Reading mutations in a minibinder against a bacterial reductase

The target is 3-oxoacyl-[acyl-carrier-protein] reductase from Sporosarcina newyorkensis, possibly just one domain of it: MSRLGKLLNKVAVVTGAAQGIGARISERLLEDGATVAMLDVNFDHLEQTANKLDPLGERVLALKCDVADQTDVKNTFSTIYEKLGKIDILINNAGITRDAFLPLVKCFVRRKDTYYDLLSE

The starting design is a 74-residue minibinder: MPEEGLYVVIDIYFRKEGGKYIPEPEVEVVKTFKEAFKLFWEYAQQPKPPEPPLSPEVFEEFVDKVIDIVEELL

Predicted structure:
């Protein structure tokens, strides 16, 4: 059942979006009204998926991005911001299959309505 | 200048349990794009193995879970 606009005016970035979980999440975000920047290193597959999900090209921005290349990532996010105006959602789809949740990631967990976010450093 | 706002960052993992892979989200909510980009970049530096095969039911249940989380937080 469609969520009819629950994500209207929201912008999502999805990596690994050419297929699999990334493509399906992108499809669901679009169904709920989001604009989606779909990123993948394999642009040919990405473009095929993007055309399937958004045949009119109105709400999908497909961008080739090698997420292992910092310059490519910075340029890609700059393009997203320039074309779409903001980013609300980041879906990182790297397929980590070991027993570790991102223990290498140090992050601050804050909601916008929470004034404090100081986690262990 | 960092942009302030609400950024929902979802990192997708596959935890191996009993010979099967179980997809799990890790959800982070941060206030600035700088923080969101740092999380993105640090996650993106990890190897990207092939996505394990999932039954259609597990696949769709996980996707529903991710979408529900996003919609609850925004």

Nothing here is measured: every structure and every effect on binding is a computed prediction.

The site centers on a target strand running through Leu90 and Asn92, which pairs with the binder's first strand. On one side, the binder's first helix covers target Val67, Val73 and Phe77. On the other, its second helix lies along target Ile21, Arg24, Ile25 and Arg28. All mutations are in the binder, and each mutant is built on and compared with the baseline, the best design so far.

Would you regret ordering tryptophan 41 to threonine with isoleucine 67 to asparagine? Probably; predicted binding gets worse. In the first helix, Trp41 spans target Ala68, Asp69 and Gln70, while threonine reaches only Gln70. In the second, Asn67 trades packing against target Arg28 and Leu29 for a hydrogen bond to Asp32. The binder shifts, and the new bond apparently cannot repay the lost packing.

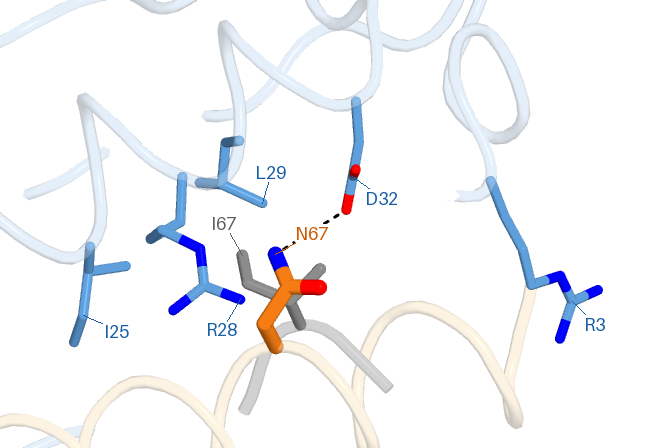
Isoleucine 67 to asparagine near target Arg28, Leu29 and Asp32, with the old side chain gray, the new one orange and target residues blue. Throughout, dashed lines are the polar contacts of just the one model drawn; only those that persist from model to model count as bonds in the text.

Should glutamate 26 to asparagine with valine 66 to arginine go into affinity maturation? No; the pair is predicted to undermine binding badly. Position 26, in the second strand, has no consistent contact either way. Val66, in the second helix, rests on target Ile25, whereas arginine meets Val105 in a shifted pose. A long, charged side chain probably suits that nonpolar spot poorly, though it is not tested alone.

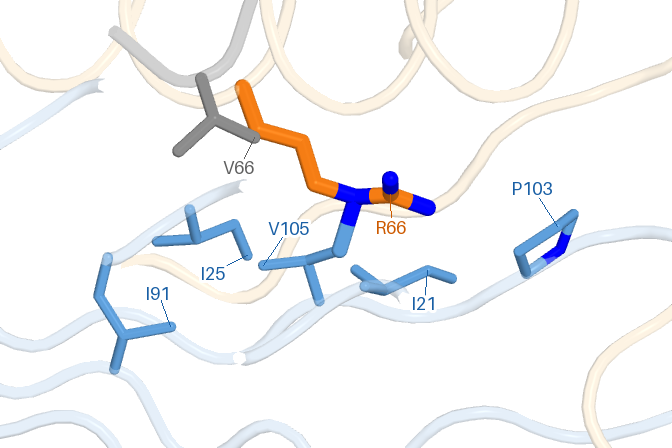
Valine 66 to arginine, with target Ile21, Ile25, Ile91, Pro103 and Val105.

Does isoleucine 12 to serine make a stronger or weaker binder? Weaker, by prediction. Ile12, in the first strand, pairs its backbone with target Asn92 and packs against Asn93. Serine pairs with target Leu104 and Val105 instead, and binder Val8 and Ile10 lose backbone bonds to the original strand. The branched, nonpolar side chain may help hold that pairing in place.

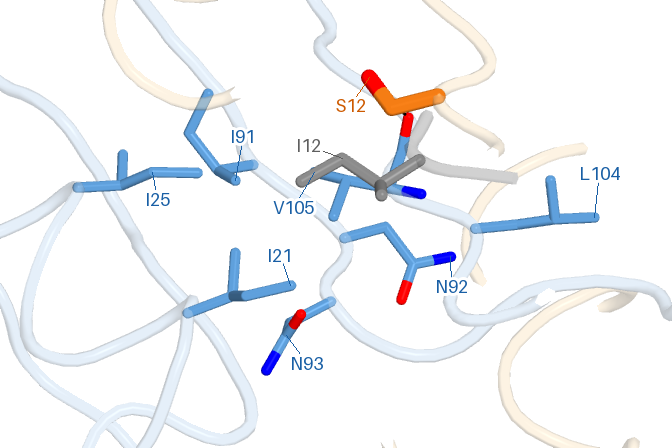
Isoleucine 12 to serine, with target Asn92, Asn93, Leu104 and Val105 among the residues drawn.

What is the verdict on valine 29 to glutamate with valine 70 to glutamate: tighter, looser or the same? Much looser, in the model. Val29, in the second strand, has no regular target partner, while Val70, in the second helix, sits against target Leu7 and Ile89. The mutant cannot be placed with confidence, so its contacts are unknown. Charge beside those nonpolar residues could be costly, but Glu29 might also disturb the binder's fold.

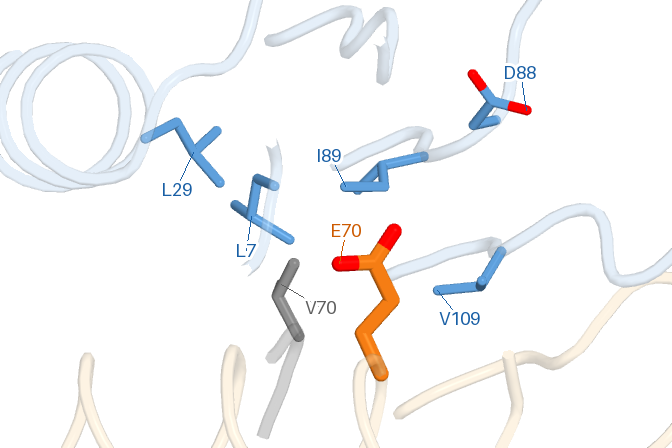
Valine 70 to glutamate, with target Leu7, Leu29, Asp88, Ile89 and Val109.

What does lysine 48 to leucine do? It impairs predicted binding. Lys48, in the loop after the first helix, hydrogen-bonds to the backbone of target Asn93. Leucine cannot offer that side-chain bond and leans on Ala94 instead. The binder moves, and its first helix loses several contacts, suggesting that a polar residue serves better here.

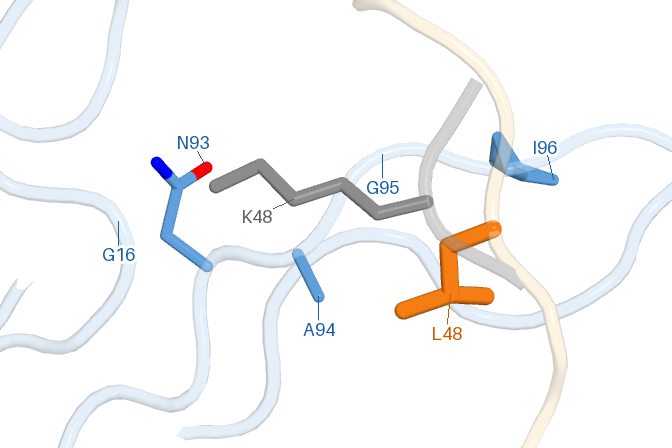
Lysine 48 to leucine beside target Asn93, Ala94, Gly95 and Ile96.

Is there reason to worry about arginine 15 to valine with tyrosine 21 to leucine? No, binding is predicted to improve, and this mutant becomes the baseline. Arg15, in the first strand, only grazes target Arg98, and Tyr21, in the second, rests on Thr97. Neither replacement keeps a steady contact. Removing a positive charge near Arg98 may help, but the contacts do not really explain the gain.

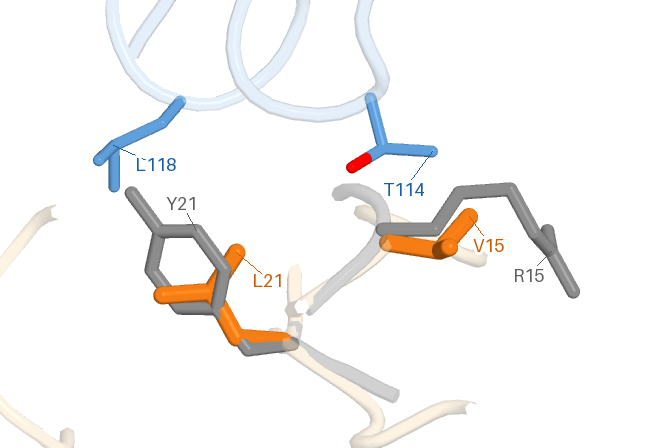
Arginine 15 to valine and tyrosine 21 to leucine, with target Thr114 and Leu118 and the old binder overlaid on the new pose.

Would you regret ordering glutamate 71 to alanine? Probably; modelled binding worsens. Late in the second helix, Glu71 packs against target Lys6 and Leu7 but lies near the like-charged Asp32. Alanine removes that charge yet hardly reaches either partner, so the packing seems to outweigh any repulsion.

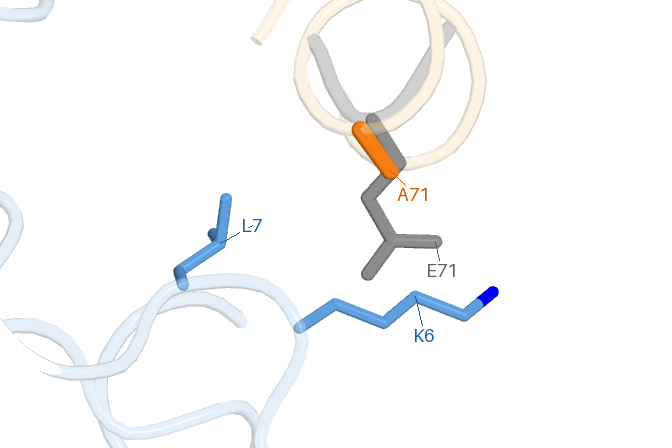
Glutamate 71 to alanine beside target Lys6 and Leu7, with the old binder overlaid on the new pose.

Does proline 23 to isoleucine belong in affinity maturation? No; predicted binding falls sharply. Pro23, in the second strand, only brushes target Ile21, and isoleucine makes no lasting contact. The pose shifts, and binder Glu51 loses its hold on target Gly20 and Ile21. So slight a direct contact hardly explains the drop; the rigid proline may be shaping the binder.

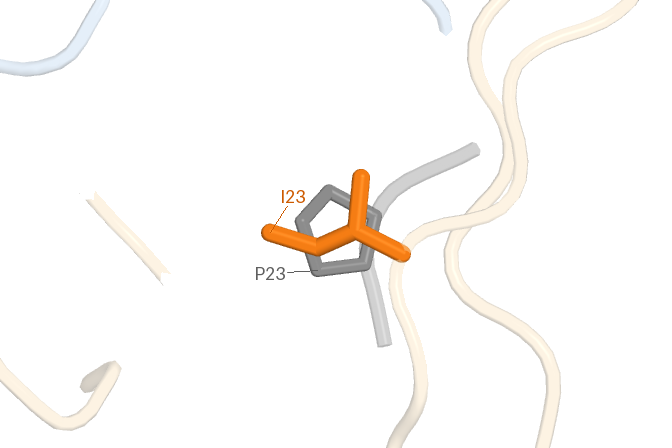
Proline 23 to isoleucine, with the old binder overlaid on the new pose and no target residue close enough to draw.

Would you call phenylalanine 14 to aspartate stronger or weaker? Far weaker, as computed. Phe14, in the first strand, packs against target Ile21, while aspartate merely skims Leu104. The binder relocates, and its Val8 no longer pairs with target Asp88 and Leu90. A small, charged group is probably a poor substitute for a ring against isoleucine.

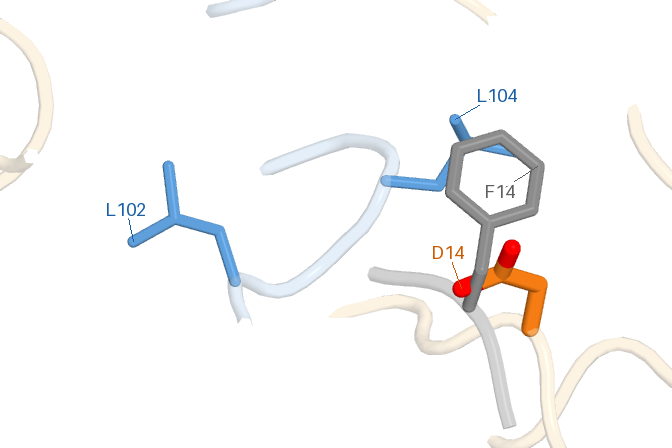
Phenylalanine 14 to aspartate, with target Leu102 and Leu104 and the old binder overlaid on the new pose.

Is tyrosine 13 to isoleucine with glutamate 60 to arginine tighter, looser or the same? About the same in prediction, so the baseline stays. In the first strand, Ile13 reaches target Tyr115, where the baseline's tyrosine has no steady partner. In the second helix, Arg60 gives up glutamate's salt bridge to target Arg24. Binder Ile12 also gains packing on target Ile21 and Ile91, so gains and losses may cancel.

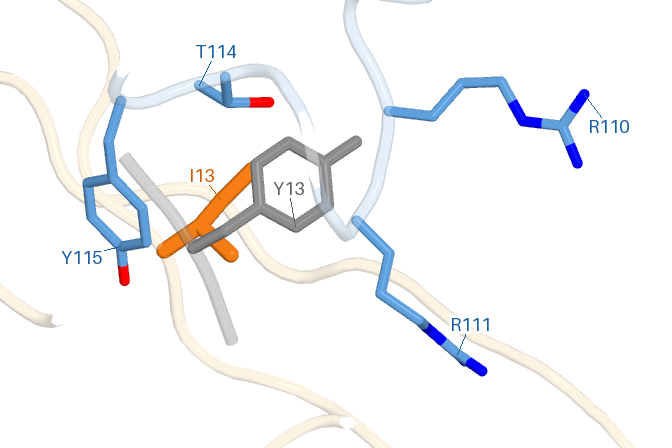
Tyrosine 13 to isoleucine, with target Arg110, Arg111, Thr114 and Tyr115.

How does isoleucine 10 to tyrosine with glutamate 60 to aspartate affect binding? It severely impairs it in the model. Asp60 keeps the salt bridge to target Arg24. Ile10, however, pairs with target Leu90 and Asn92 and packs on Ile91, whereas tyrosine pairs with Cys107 as the first strand changes partners. The bulky ring is the likelier cause, though neither mutation is isolated.

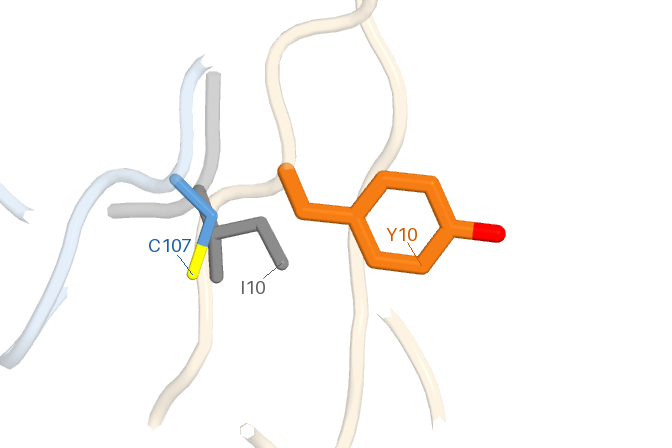
Isoleucine 10 to tyrosine beside target Cys107, with the old binder overlaid on the new pose.

Should proline 49 to isoleucine worry you? No, it is expected to enhance binding, and it joins the baseline. Pro49, a loop residue, has no consistent contact in the preceding baseline. Isoleucine forms a backbone hydrogen bond with target Gly95 and packs against Gly95 and Thr97. Unlike proline, it has a backbone NH to donate, which, with its branched side chain, plausibly explains the gain.

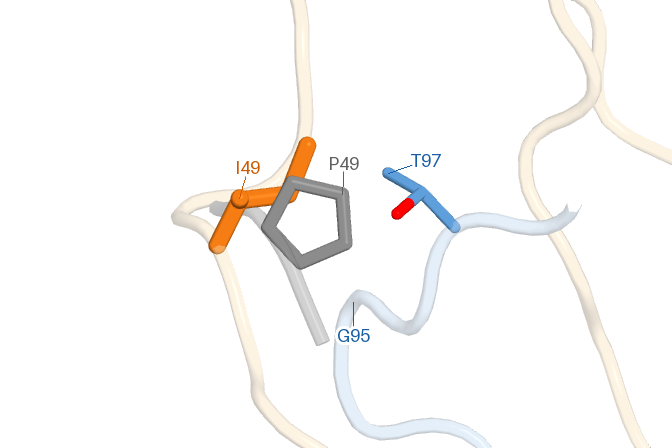
Proline 49 to isoleucine beside target Gly95 and Thr97, with the old binder overlaid on the new pose.

Would you regret ordering isoleucine 12 to methionine with glutamate 51 to aspartate? Very likely; predicted binding is much worse. Met12 loses isoleucine's hold on target Asn92 and Asn93. In the loop, the shorter Asp51 loses glutamate's packing on target Gly20 and Ile21 and its hydrogen bond to the Ile21 backbone. The pose shifts. Both mutations keep the general chemistry, so shape and reach may matter at one or both positions.

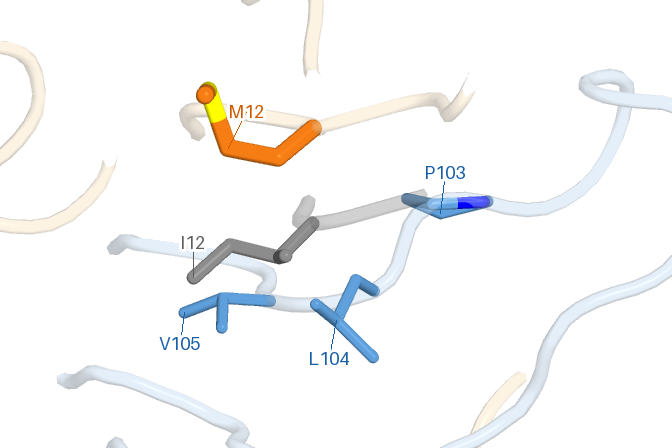
Isoleucine 12 to methionine, with target Pro103, Leu104 and Val105 and the old binder overlaid on the new pose.

Should leucine 54 to valine go into affinity maturation? It is optional; predicted binding hardly changes, and the baseline keeps leucine. The shorter valine loses this loop position's contact with target Ile21, while binder Met1 and Leu21 pick up target Tyr81 and Thr97, respectively. The lost contact appears minor or easily offset.

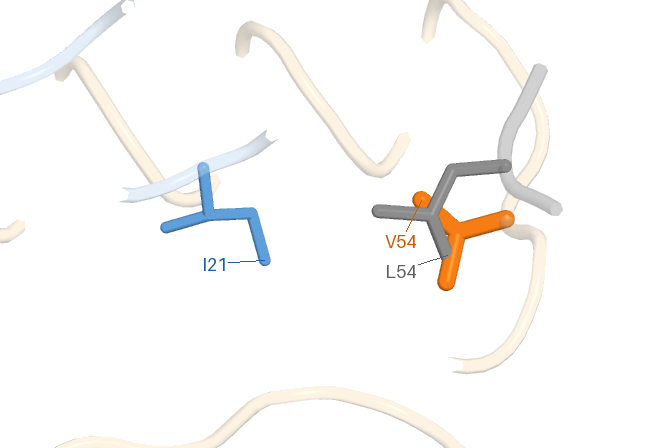
Leucine 54 to valine beside target Ile21.

Is the binder stronger or weaker with lysine 48 to tryptophan and valine 63 to glutamate? Weaker, in prediction. In this baseline Lys48 rests on target Ala94, and tryptophan adds Ile96. In the second helix, Glu63 forms a salt bridge with target Arg24 but loses valine's packing on Ile25, and binder Glu60 loses its own bridge to Arg24. The bridge therefore seems merely to move, at the price of a nonpolar contact; Trp48 may also contribute.

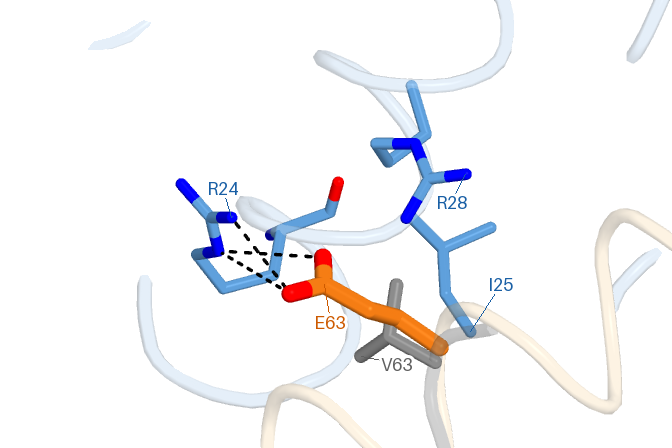
Valine 63 to glutamate, with target Arg24, Ile25 and Arg28.

What is the verdict on leucine 6 to lysine with leucine 74 to glutamine? Tighter, as modelled, and both enter the baseline. Just before the first strand, position 6 only grazes target Asp88 with either residue. At the binder's end, Gln74 keeps contact with target Lys10 and exchanges Ile89 for Leu7. Polar residues may suit these edges near charged groups, but no new salt bridge appears, and neither mutation can take the credit alone.

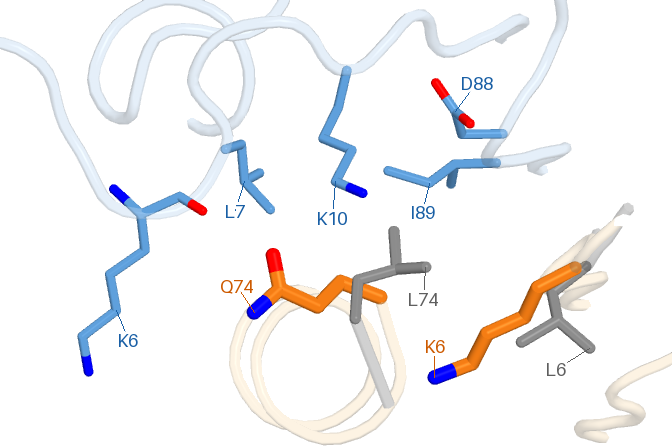
Leucine 74 to glutamine and leucine 6 to lysine, with target Lys6, Leu7, Lys10, Asp88 and Ile89.

What does valine 70 to tyrosine do? It greatly impairs computed binding. Tyrosine still meets target Leu7 and Ile89, but binder Glu71 loses target Leu7, and binder Gln74 loses target Lys10. The ring probably props the helix end away. Together with the glutamate mutant, this suggests a spot for a small, nonpolar residue.

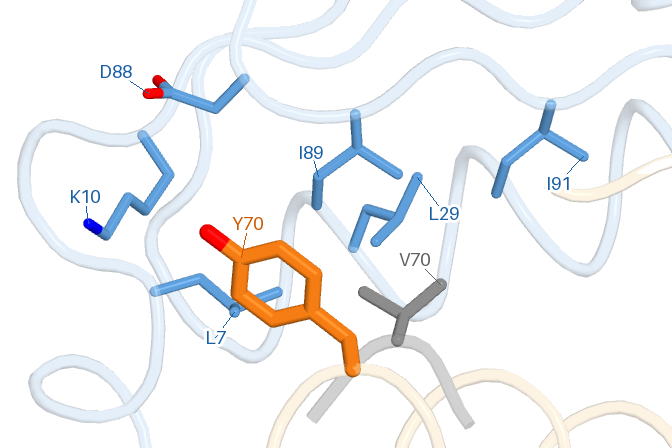
Valine 70 to tyrosine, with target Leu7, Lys10 and Ile89 among the residues drawn.

Is tyrosine 7 to tryptophan with isoleucine 10 to methionine cause for worry? Yes, binding is predicted to worsen greatly. In the first strand, Trp7 keeps tyrosine's contact with target Ile87 and adds Asp88, Phe108, Val109 and Arg110. Met10, however, leaves target Leu90, Ile91 and Asn92 for Cys107. The same strand switch accompanies Tyr10, suggesting that isoleucine helps select the original pairing, although both mutants carry another mutation.

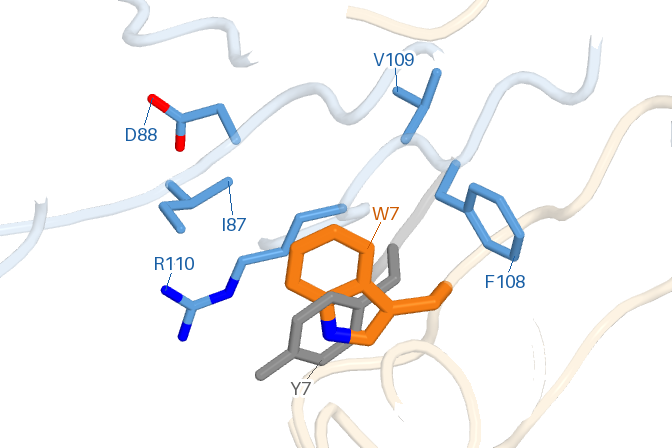
Tyrosine 7 to tryptophan, with target Ile87, Asp88, Phe108, Val109 and Arg110 and the old binder overlaid on the new pose.

The best design overall carries Lys6, Val15, Leu21, Ile49 and Gln74. Its interface is modelled with confidence, and it is predicted to bind far better than the starting design: MPEEGKYVVIDIYFVKEGGKLIPEPEVEVVKTFKEAFKLFWEYAQQPKIPEPPLSPEVFEEFVDKVIDIVEELQ

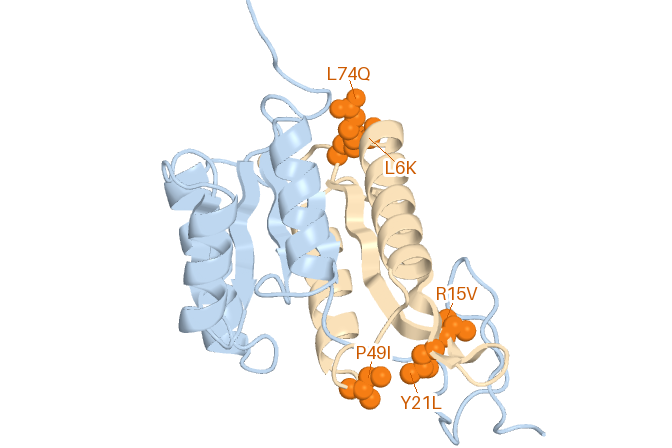
The final complex, with the target pale blue, the binder pale orange and side chains that differ from the start as orange spheres.

The predictions favor a binder that pairs its backbone with target Asp88, Leu90 and Asn92, using branched, nonpolar Ile10 and Ile12, with aromatic Phe14 against target Ile21. In the binder's first helix, they support keeping large Trp41; Phe33, Phe37, Phe40 and Tyr43 also line the interface but are untested. In its second helix, they favor compact, nonpolar Val63, Val66, Ile67 and Val70 facing target Ile25, Leu29, Leu7 and Ile89, plus the reach of Glu71.

Elsewhere in the binder, they favor Ile49 against target Gly95, retention of Pro23, Lys48 and probably Glu51, and polar residues at 6 and 74 together. Positions 13, 54 and 60 look more tolerant. They disfavor charge on the nonpolar patches, extra bulk at 70, and mutations that draw the first strand toward target Leu104 through Arg111, even when new contacts form there.